# Filling a Greasy Groove Beside Charged Edges: A Helical Minibinder on NusG

The target is the transcription termination/antitermination protein NusG from an unclassified *Mesorhizobium*. The site poses a mixed chemical problem. Nonpolar and aromatic residues (Ile14, Leu60, Trp61, Tyr64, Leu86, Ile98, Ile100, Ile108, Phe117) lie close to charged ones (Arg84, Asp104, Arg132). A binder must cover the first group without stranding polar groups there, and answer the charges of the second.

Target sequence: MSAPQNDNRGDWYIVSCHPHAERQACAEIAALGQTVYLPSLRKEFHHRRYRKWIRQHYPLWPGYLLVLASEHWSRVLDCQHVTRVLRSQTYAGAGMPIAIHDADVQAIRLAQDTGQFDEMRVDRATVKPGDRLKLHEGALTGQAGTVESLGDARIVLLINAMGRELRTVVPVERVVG

The starting binder has 73 residues and meets this surface mainly with its first and last helices.

Starting binder sequence: QKIDDALIAYLILALLRIFPAKKSKDPEAVERAKSYFNRYLNDPEGSEIKKKIKKYVDDFSYESVTEIIKILR

Predicted complex (target, then binder):
């Protein structure tokens, strides 16, 4: 396919699949000659035993893909790993597929390519109050909070969980951003 | 029950438009999104799924939207 893509692209549909079947669904859709995009992110994890950061790739929205609307788009629904296309609701039930403007999809690609979705190790020197960071280790793994303040090796996070604000102090190795 | 596909599409777009760099710079956009979701949650058809997402709507952050999308899947 040619390098310049955004000049000629139409709208996109959101196609669902079972979680963990995203790459299989992408392969099936691509085999039909359809243009498909799996929005993705990178996550880093600190392995204390090896003193290493490991980088892995994940679907941004598990179970969701973007497919360029084309004359034969509906053939994707015949793929083994595809479950549905997201549709508008009508009085008579399910309506037409929901269309996402190409400009929005290209913004997703740019955000992915510039790391905006990533959950990567943080450089303590660049962390500022107000930043959003996520805990990747410990009892609060998966919780995100706002940086309140910083010490030499620790970060104070304010976490809003279940409508309550929790204040926690963690080493920089426990957070990603 | 059927998941509202329009709601999922709205949330996917919200991550781009409301939470650039995982943090909103527009508190009015956050409040409009919360208001839209609260109408959904107050629909008379109560469900276990609506109960699961209510706590995430109260916070309504980049991380909360991401979790809601996973739950609505």
């Amino acid at each position: 396919m040619s390098a310049p893509q955004n000049d000629n692209r139409g709208d996109w549909y959101i196609v669902s699949c079972h979680p963990h079947a995203e790459r299989q669904a992408c392969a099936e859709i691509a085999a039909l000659g359809q243009t498909v995009y799996l929005p993705s992110l990178r996550k880093e994890f600190h392995h204390r035993r090896y003193r290493k950061w490991i980088r892995q790739h994940y679907p941004l929205w598990p179970g969701y893909l973007l497919v360029l609307a084309s004359e034969h788009w509906s053939r994707v629904l015949d793929c083994q790993h595809v479950t549905r296309v997201l549709r508008s609701q009508t009085y008579a039930g399910a309506g037409m597929p929901i269309a996402i403007h190409d400009a929005d999809v290209q913004a997703i690609r740019l955000a992915q390519d510039t790391g905006q979705f990533d959950e990567m190790r943080v450089d303590r020197a660049t962390v500022k109050p107000g930043d959003r960071l996520k805990l990747h280790e410990g009892a609060l793994t998966g919780q995100a909070g706002t940086v309140e303040s910083l010490g030499d090796a620790r970060i104070v996070l304010l976490i809003n969980a279940m409508g309550r604000e929790l204040r926690t102090v963690v080493p920089v190795e426990r957070v990603v951003g | 029950q059927k998941i509202d596909d329009a709601l999922i599409a709205y949330l996917i777009l919200a991550l781009l438009r409301i939470f650039p760099a995982k943090k909103s710079k527009d508190p009015e956009a956050v409040e409009r999104a919360k208001s839209y979701f609260n109408r959904y949650l107050n629909d008379p058809e109560g469900s276990e799924i609506k109960k699961k997402i209510k706590k995430y709507v109260d916070d309504f952050s980049y991380e909360s939207v991401t979790e809601i999308i996973k739950i609505l899947r």

All structures and outcomes here come from a structure prediction model, not from measurement, and real binding may differ.

## 1. Leu16, Phe19 and Arg73

The first mutant carried valine in place of Leu16, arginine in place of Phe19 and glutamine in place of Arg73. In the first helix, Leu16 lay against the target's Ile108, while Phe19 had no steady contact. Near the C-terminus, Arg73 touched Pro19, Pro62 and Tyr64, and its side chain hydrogen-bonded to the backbone of Pro62.

This mutant was predicted to bind worse than the parent sequence, which was kept. Val16 touched Asp104 and Ile108, Arg19 only grazed the target, and Gln73 kept the hydrogen bond and Tyr64 but lost both prolines. The smaller valine may have filled less space, though the three edits cannot be separated.

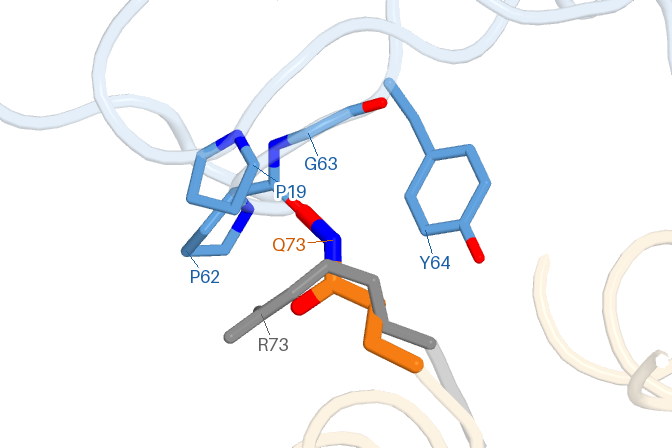
Glutamine in place of Arg73, with the old side chain gray, the new one orange, and the target's Pro19, Pro62, Gly63 and Tyr64 blue. These views use one predicted model apiece and draw its polar contacts as dashes; a bond that most other predictions lack is treated as absent in the text.

## 2. Ile12, Thr66 and Arg73

Here methionine stood in place of Ile12, phenylalanine in place of Thr66 and, again, glutamine in place of Arg73. Ile12 lay against the target's Ile14 and Trp61 from the first helix. Thr66, in the last helix, had no steady contact.

The mutant was a better predicted binder and became the parent sequence. Met12 kept both neighbors and added Tyr64, while Phe66 settled against Leu60 and Trp61. Gln73 made the same contacts as before. Added nonpolar surface is a likely reason, though no edit was tested alone.

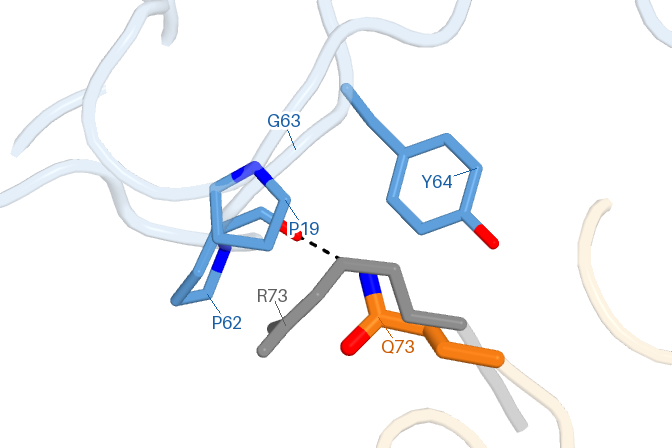
Glutamine in place of Arg73, shown with the target's Pro19, Pro62, Gly63 and Tyr64.

## 3. Ile3, Ala9 and Lys23

The edits were glutamine in place of Ile3, aspartate in place of Ala9 and tryptophan in place of Lys23. In the first helix, Ile3 brushed the target's Gln89 and Ala9 sat against Ile98. Lys23, in the loop that follows, made slight contact with Asp131 and Arg132.

The combination was predicted to be strongly deleterious, and the parent sequence stayed. The model gave no trustworthy placement, so the new contacts cannot be read. A charged aspartate facing nonpolar Ile98 is one plausible cause.

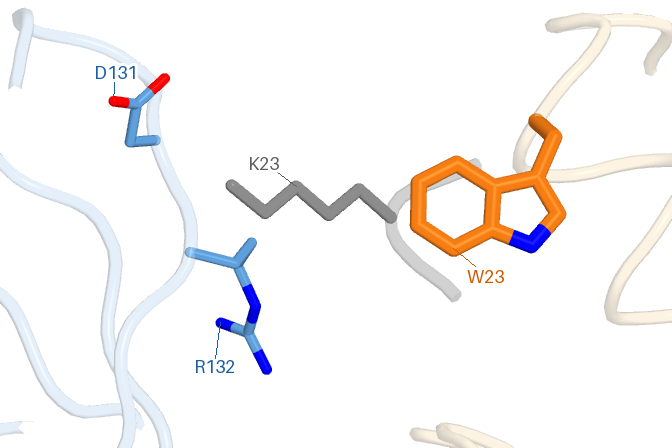
Tryptophan in place of Lys23, laid onto the parent pose, with the target's Asp131 and Arg132.

## 4. Ile3, Ile8 and Lys22

This mutant had valine in place of Ile3, leucine in place of Ile8 and glutamate in place of Lys22. Ile8 covered the target's Tyr64 and Leu86, and the side chain of Lys22, at the end of the first helix, hydrogen-bonded to the backbone of Asp118.

It was expected to be a much weaker binder and was not carried forward. Leu8 held the same two neighbors, but Val3 and Glu22 had no steady contact, and the binder shifted. Losing the lysine's hydrogen bond, and placing a negative charge near Asp118, may have contributed.

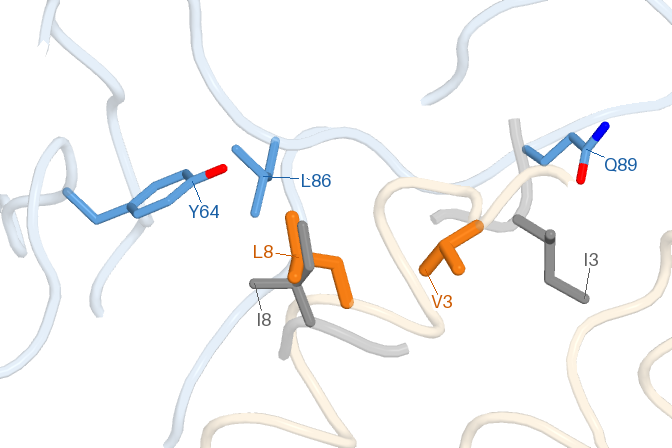
Leucine in place of Ile8 and valine in place of Ile3, with the target's Tyr64, Leu86 and Gln89.

## 5. Ile3, Leu16 and Lys22

Threonine was placed in place of Ile3, asparagine in place of Leu16 and leucine in place of Lys22. Leu16 now lay against the target's Ala107 and Ile108; Ile3 and Lys22 had the contacts already described.

The result was predicted to be very harmful, so the parent sequence remained. Asn16 merely skimmed Ala107, Ile108 and Ala111, Leu22 touched nothing steadily, and the shifted binder lost the salt bridge from its Arg17 to Asp104. Polar asparagine probably suits this nonpolar patch poorly.

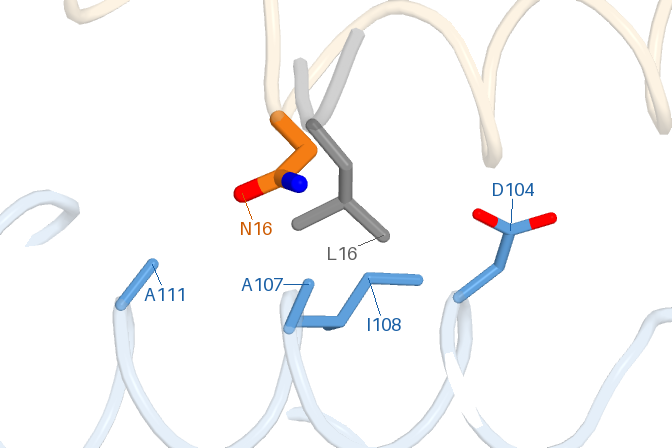
Asparagine in place of Leu16, with the target's Asp104, Ala107, Ile108 and Ala111.

## 6. Lys2 and Glu63

The two edits were phenylalanine in place of Lys2 and threonine in place of Glu63. Lys2, near the start of the first helix, lay along the target's Gln89. Glu63, in the last helix, formed a salt bridge with Arg132 and touched Ala144.

This mutant was a far poorer predicted binder, and the parent sequence was retained. No reliable placement emerged to show new contacts. Uncharged threonine cannot form the salt bridge to Arg132, which may explain part of the loss.

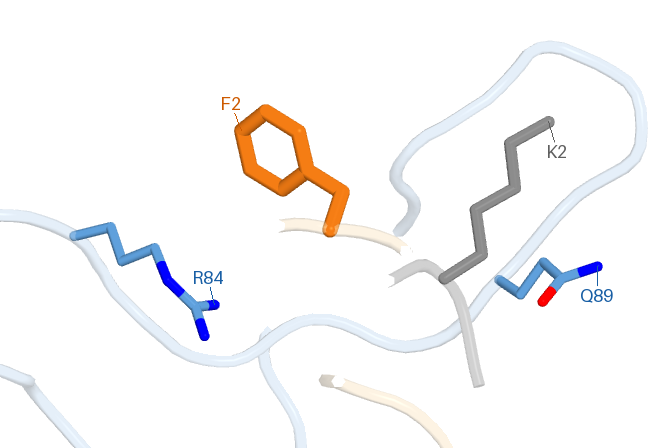
Phenylalanine in place of Lys2, laid onto the parent pose, with the target's Arg84 and Gln89.

## 7. Lys2, Ala6 and Met12

Threonine stood in place of Lys2, glycine in place of Ala6 and arginine in place of Met12, all in the first helix. Ala6 grazed the target's Ile98, and Met12 lay among Ile14, Trp61 and Tyr64.

The set was predicted to bind much worse, leaving the parent sequence unchanged. Again the model could not place the binder with confidence. Putting a positive charge among those largely nonpolar neighbors is a reasonable suspect, but the other edits may share the blame.

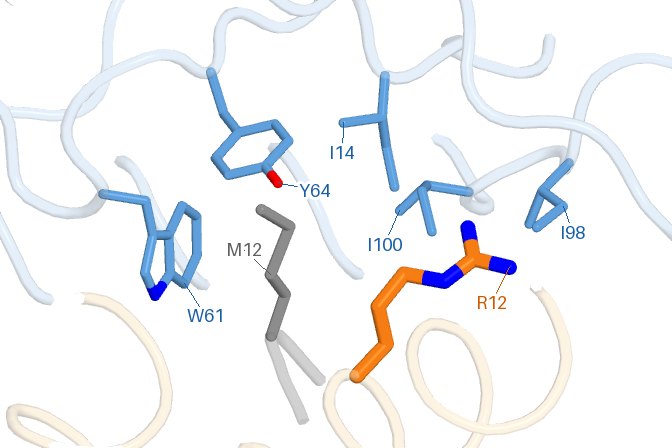
Arginine in place of Met12, laid onto the parent pose, with the target's Ile14, Trp61, Tyr64, Ile98 and Ile100.

## 8. Leu13 and Leu16

This mutant paired glutamate in place of Leu13 with isoleucine in place of Leu16. Leu13 touched the target's Ile100 and Asp104; Leu16 covered Ala107 and Ile108.

It was predicted to be severely deleterious and was set aside. Glu13 only skirted Ile98, Ala99 and Ile100, whereas Ile16 reached Trp61, Ile100, Asp104 and Ile108. A negative charge beside nonpolar residues and near Asp104 likely fitted badly, although the isoleucine was not tested separately.

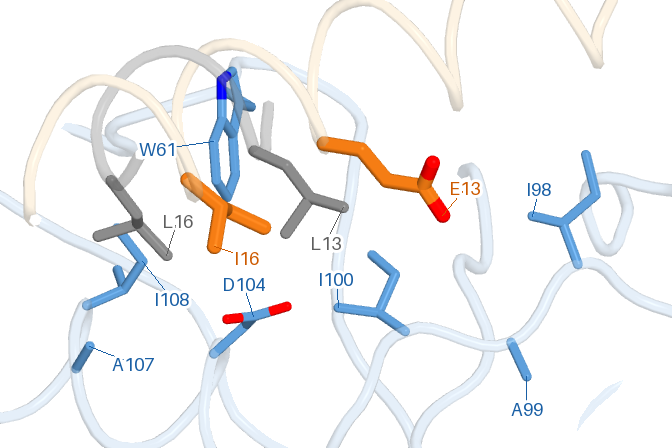
Isoleucine in place of Leu16 and glutamate in place of Leu13, with the target's Trp61, Ile98, Ala99, Ile100, Asp104, Ala107 and Ile108.

## 9. Phe19 and Glu45

Arginine came in place of Phe19, at the end of the first helix, and aspartate in place of Glu45, in a loop. Neither old residue had a steady contact with the target.

The pair was predicted to be beneficial and became the parent sequence. Arg19 hydrogen-bonded with the target's Gln116 and touched Phe117. The backbone of the binder's Lys23 also bonded to that of Arg132, though Arg17 lost its salt bridge to Asp104. Arginine's polar group probably suited Gln116; Asp45 touched nothing, so its part is unclear.

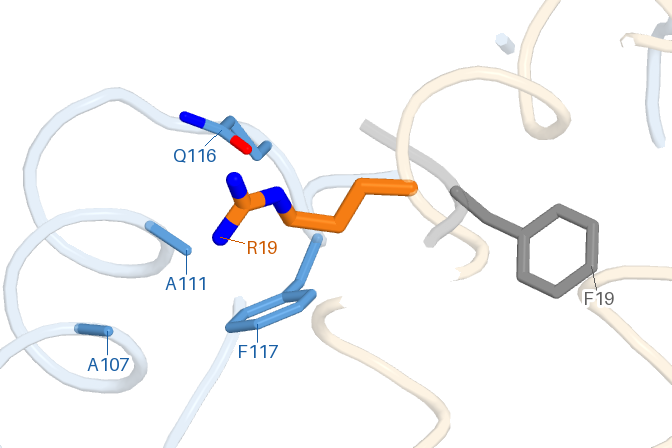
Arginine in place of Phe19, with the old binder laid onto the new pose and the target's Ala107, Ala111, Gln116 and Phe117.

## 10. Lys23, Asp43 and Glu63

The edits were asparagine in place of Lys23, serine in place of Asp43 and aspartate in place of Glu63. Lys23 held the target's Arg132 backbone to backbone, Asp43 was free of the target, and Glu63 kept its salt bridge with Arg132.

The mutant was expected to be a weaker binder, and the parent sequence stood. The side chain of Asn23 hydrogen-bonded to the backbone of Arg132, but Asp63 had no steady contact, and the binder shifted. Aspartate keeps the charge on a shorter side chain, which may not have reached Arg132.

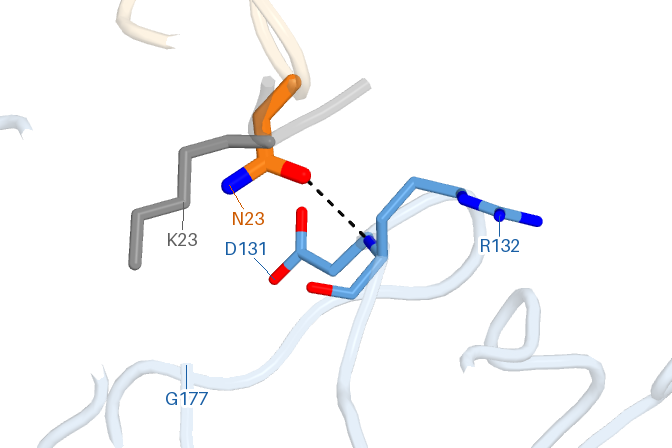
Asparagine in place of Lys23, with the target's Asp131, Arg132 and Gly177.

## 11. Ala6 and Leu15

Arginine replaced Ala6 and glycine replaced Leu15, both in the first helix. Ala6 barely met the target's Ile98, while Leu15 lay against Leu60, Trp61 and Phe117.

This was a poorer predicted binder and was not adopted. Arg6 gained contact with Ser88 and Ile98, but Gly15 only brushed Trp61, and the binder shifted. Glycine has no side chain to fill the space leucine had occupied, a likely though unisolated cause.

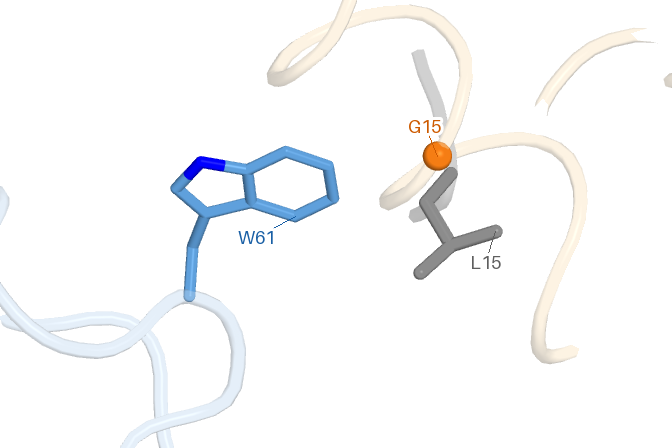
Glycine in place of Leu15, with the old binder laid onto the new pose and the target's Trp61.

## 12. Lys23 and Lys25

Asparagine stood in place of Lys23 and glycine in place of Lys25, both in the loop after the first helix. Lys23 had its backbone bond to the target's Arg132; Lys25 sat near that same arginine, like charge facing like.

The change was predicted to be highly deleterious, so the parent sequence continued. Asn23 just grazed Gln116 and Gly25 touched nothing, while Arg19 and Lys22 lost hydrogen bonds. Removing a like charge should ordinarily help, so the contacts do not fully explain the large drop.

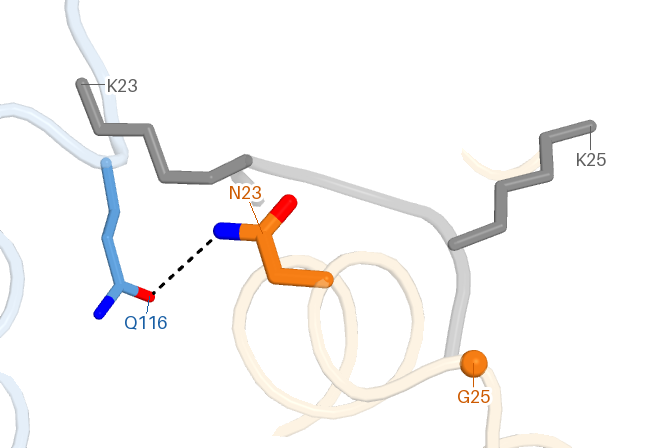
Asparagine in place of Lys23 and glycine in place of Lys25, with the old binder laid onto the new pose and the target's Gln116.

## 13. Leu15, Lys22 and Phe66

Here lysine was in place of Leu15, alanine in place of Lys22 and valine in place of Phe66. Leu15 covered the target's Leu60, Trp61 and Phe117; the side chain of Lys22 bonded to the backbone of Gln116 and Asp118; Phe66 lay against Leu60 and Trp61.

The mutant was predicted to bind far worse and went no further. No dependable placement was obtained. Lysine's charge in a nonpolar, aromatic setting is a plausible reason, but all three edits removed useful chemistry.

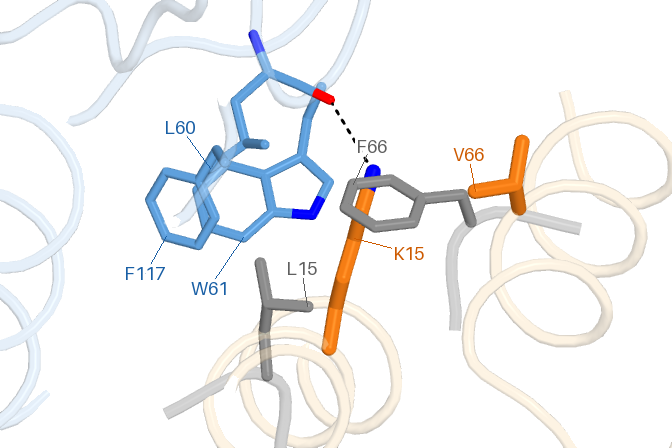
Lysine in place of Leu15 and valine in place of Phe66, with the target's Leu60, Trp61 and Phe117.

## 14. Lys2, Asp5 and Ile69

This mutant had tyrosine in place of Lys2, glutamate in place of Asp5 and tyrosine in place of Ile69. Lys2 touched the target's Gln89. Asp5 formed a salt bridge with Arg84, met Leu86 and bonded to the backbone of Arg87. Ile69, in the last helix, touched Tyr64.

It was expected to be a stronger binder and became the parent sequence. Tyr2 and Glu5 preserved the old contacts. Tyr69 covered Trp61, Pro62 and Tyr64, and its side chain hydrogen-bonded to the backbone of Pro62. A larger aromatic residue with a polar hydroxyl plausibly suited this spot.

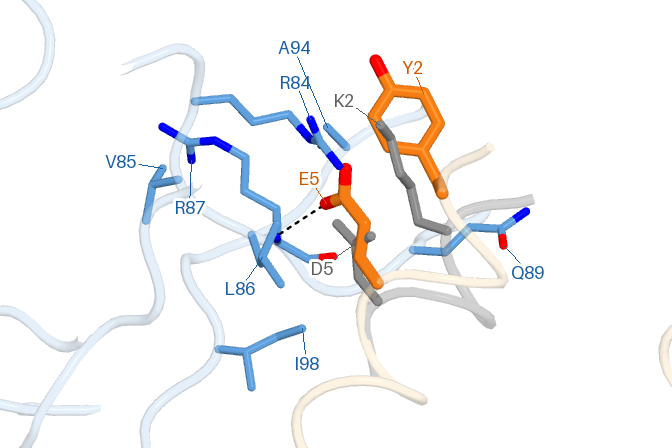
Glutamate in place of Asp5 and tyrosine in place of Lys2, with the target's Arg84, Val85, Leu86, Arg87, Gln89, Ala94 and Ile98.

## 15. Lys22, Tyr56 and Tyr69

Glutamate was in place of Lys22, alanine in place of Tyr56 and isoleucine in place of Tyr69. Lys22 and Tyr69 had the contacts given above, and Tyr56, in the third helix, lay against the target's Met162.

The combination was predicted to be extremely harmful, and the parent sequence was kept. Glu22 barely met Arg132, Ala56 met nothing, and Ile69 only grazed Tyr64. The binder shifted as well. Losing hydrogen bonds and aromatic surface together is a likely reason, with no single edit isolated.

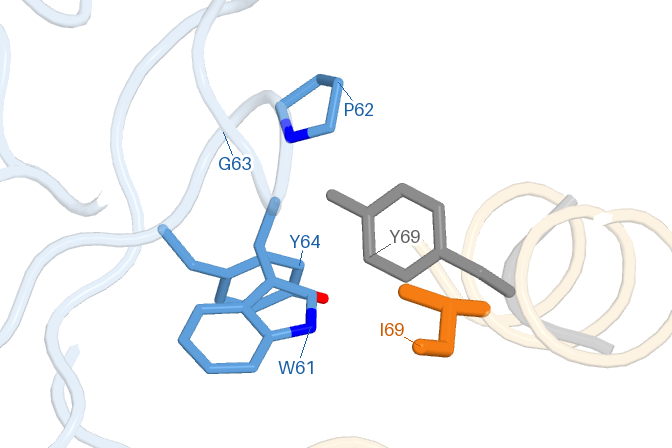
Isoleucine in place of Tyr69, with the target's Trp61, Pro62, Gly63 and Tyr64.

## The final design

The overall best was the mutant with Tyr2, Glu5 and Tyr69, built on the earlier gains. It was predicted to bind far better than the starting design.

Final binder sequence: QYIDEALIAYLMLALLRIRPAKKSKDPEAVERAKSYFNRYLNDPDGSEIKKKIKKYVDDFSYESVFEIYKILQ

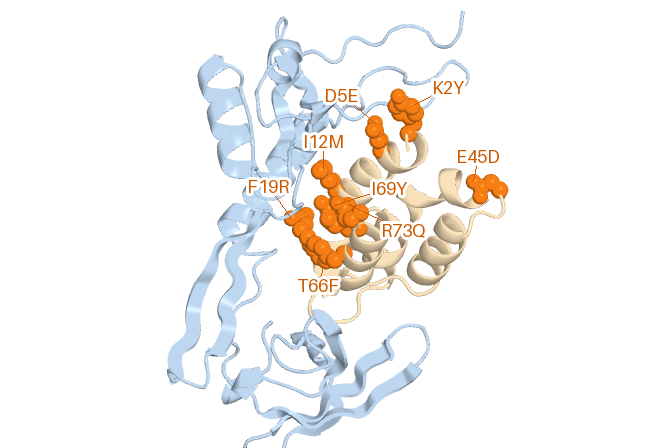
The whole final complex, with the target pale blue, the binder pale orange, and side chains that differ from the start shown as orange spheres.

## What this target wants from a binder

The predictions favor a first helix with a nonpolar face. Met12, Leu13, Leu15 and Leu16 cover the target's Ile14, Trp61, Ile108 and Phe117 region, and mutants that put charged, polar or much smaller residues there fared worse, always alongside other edits. In the last helix, Phe66 and Tyr69 supply aromatic surface around Trp61, and Tyr69 adds a hydrogen bond at Pro62.

At the edges, charge should be matched. An acid at position 5 answers Arg84, and glutamate at 63 answers Arg132, where both the shorter aspartate and threonine appeared in losing mutants. Lys22 seems worth keeping for its bonds to the backbone near Asp118: glutamate, leucine and alanine there all came with large predicted losses. Arg19 suits Gln116, though it helped in only one of two combinations.

What to avoid, on this evidence, is charge in the nonpolar center, small residues where bulk is needed, and casual changes to the loop at Lys23. Because most edits came in groups, these remain predicted tendencies, not proven rules.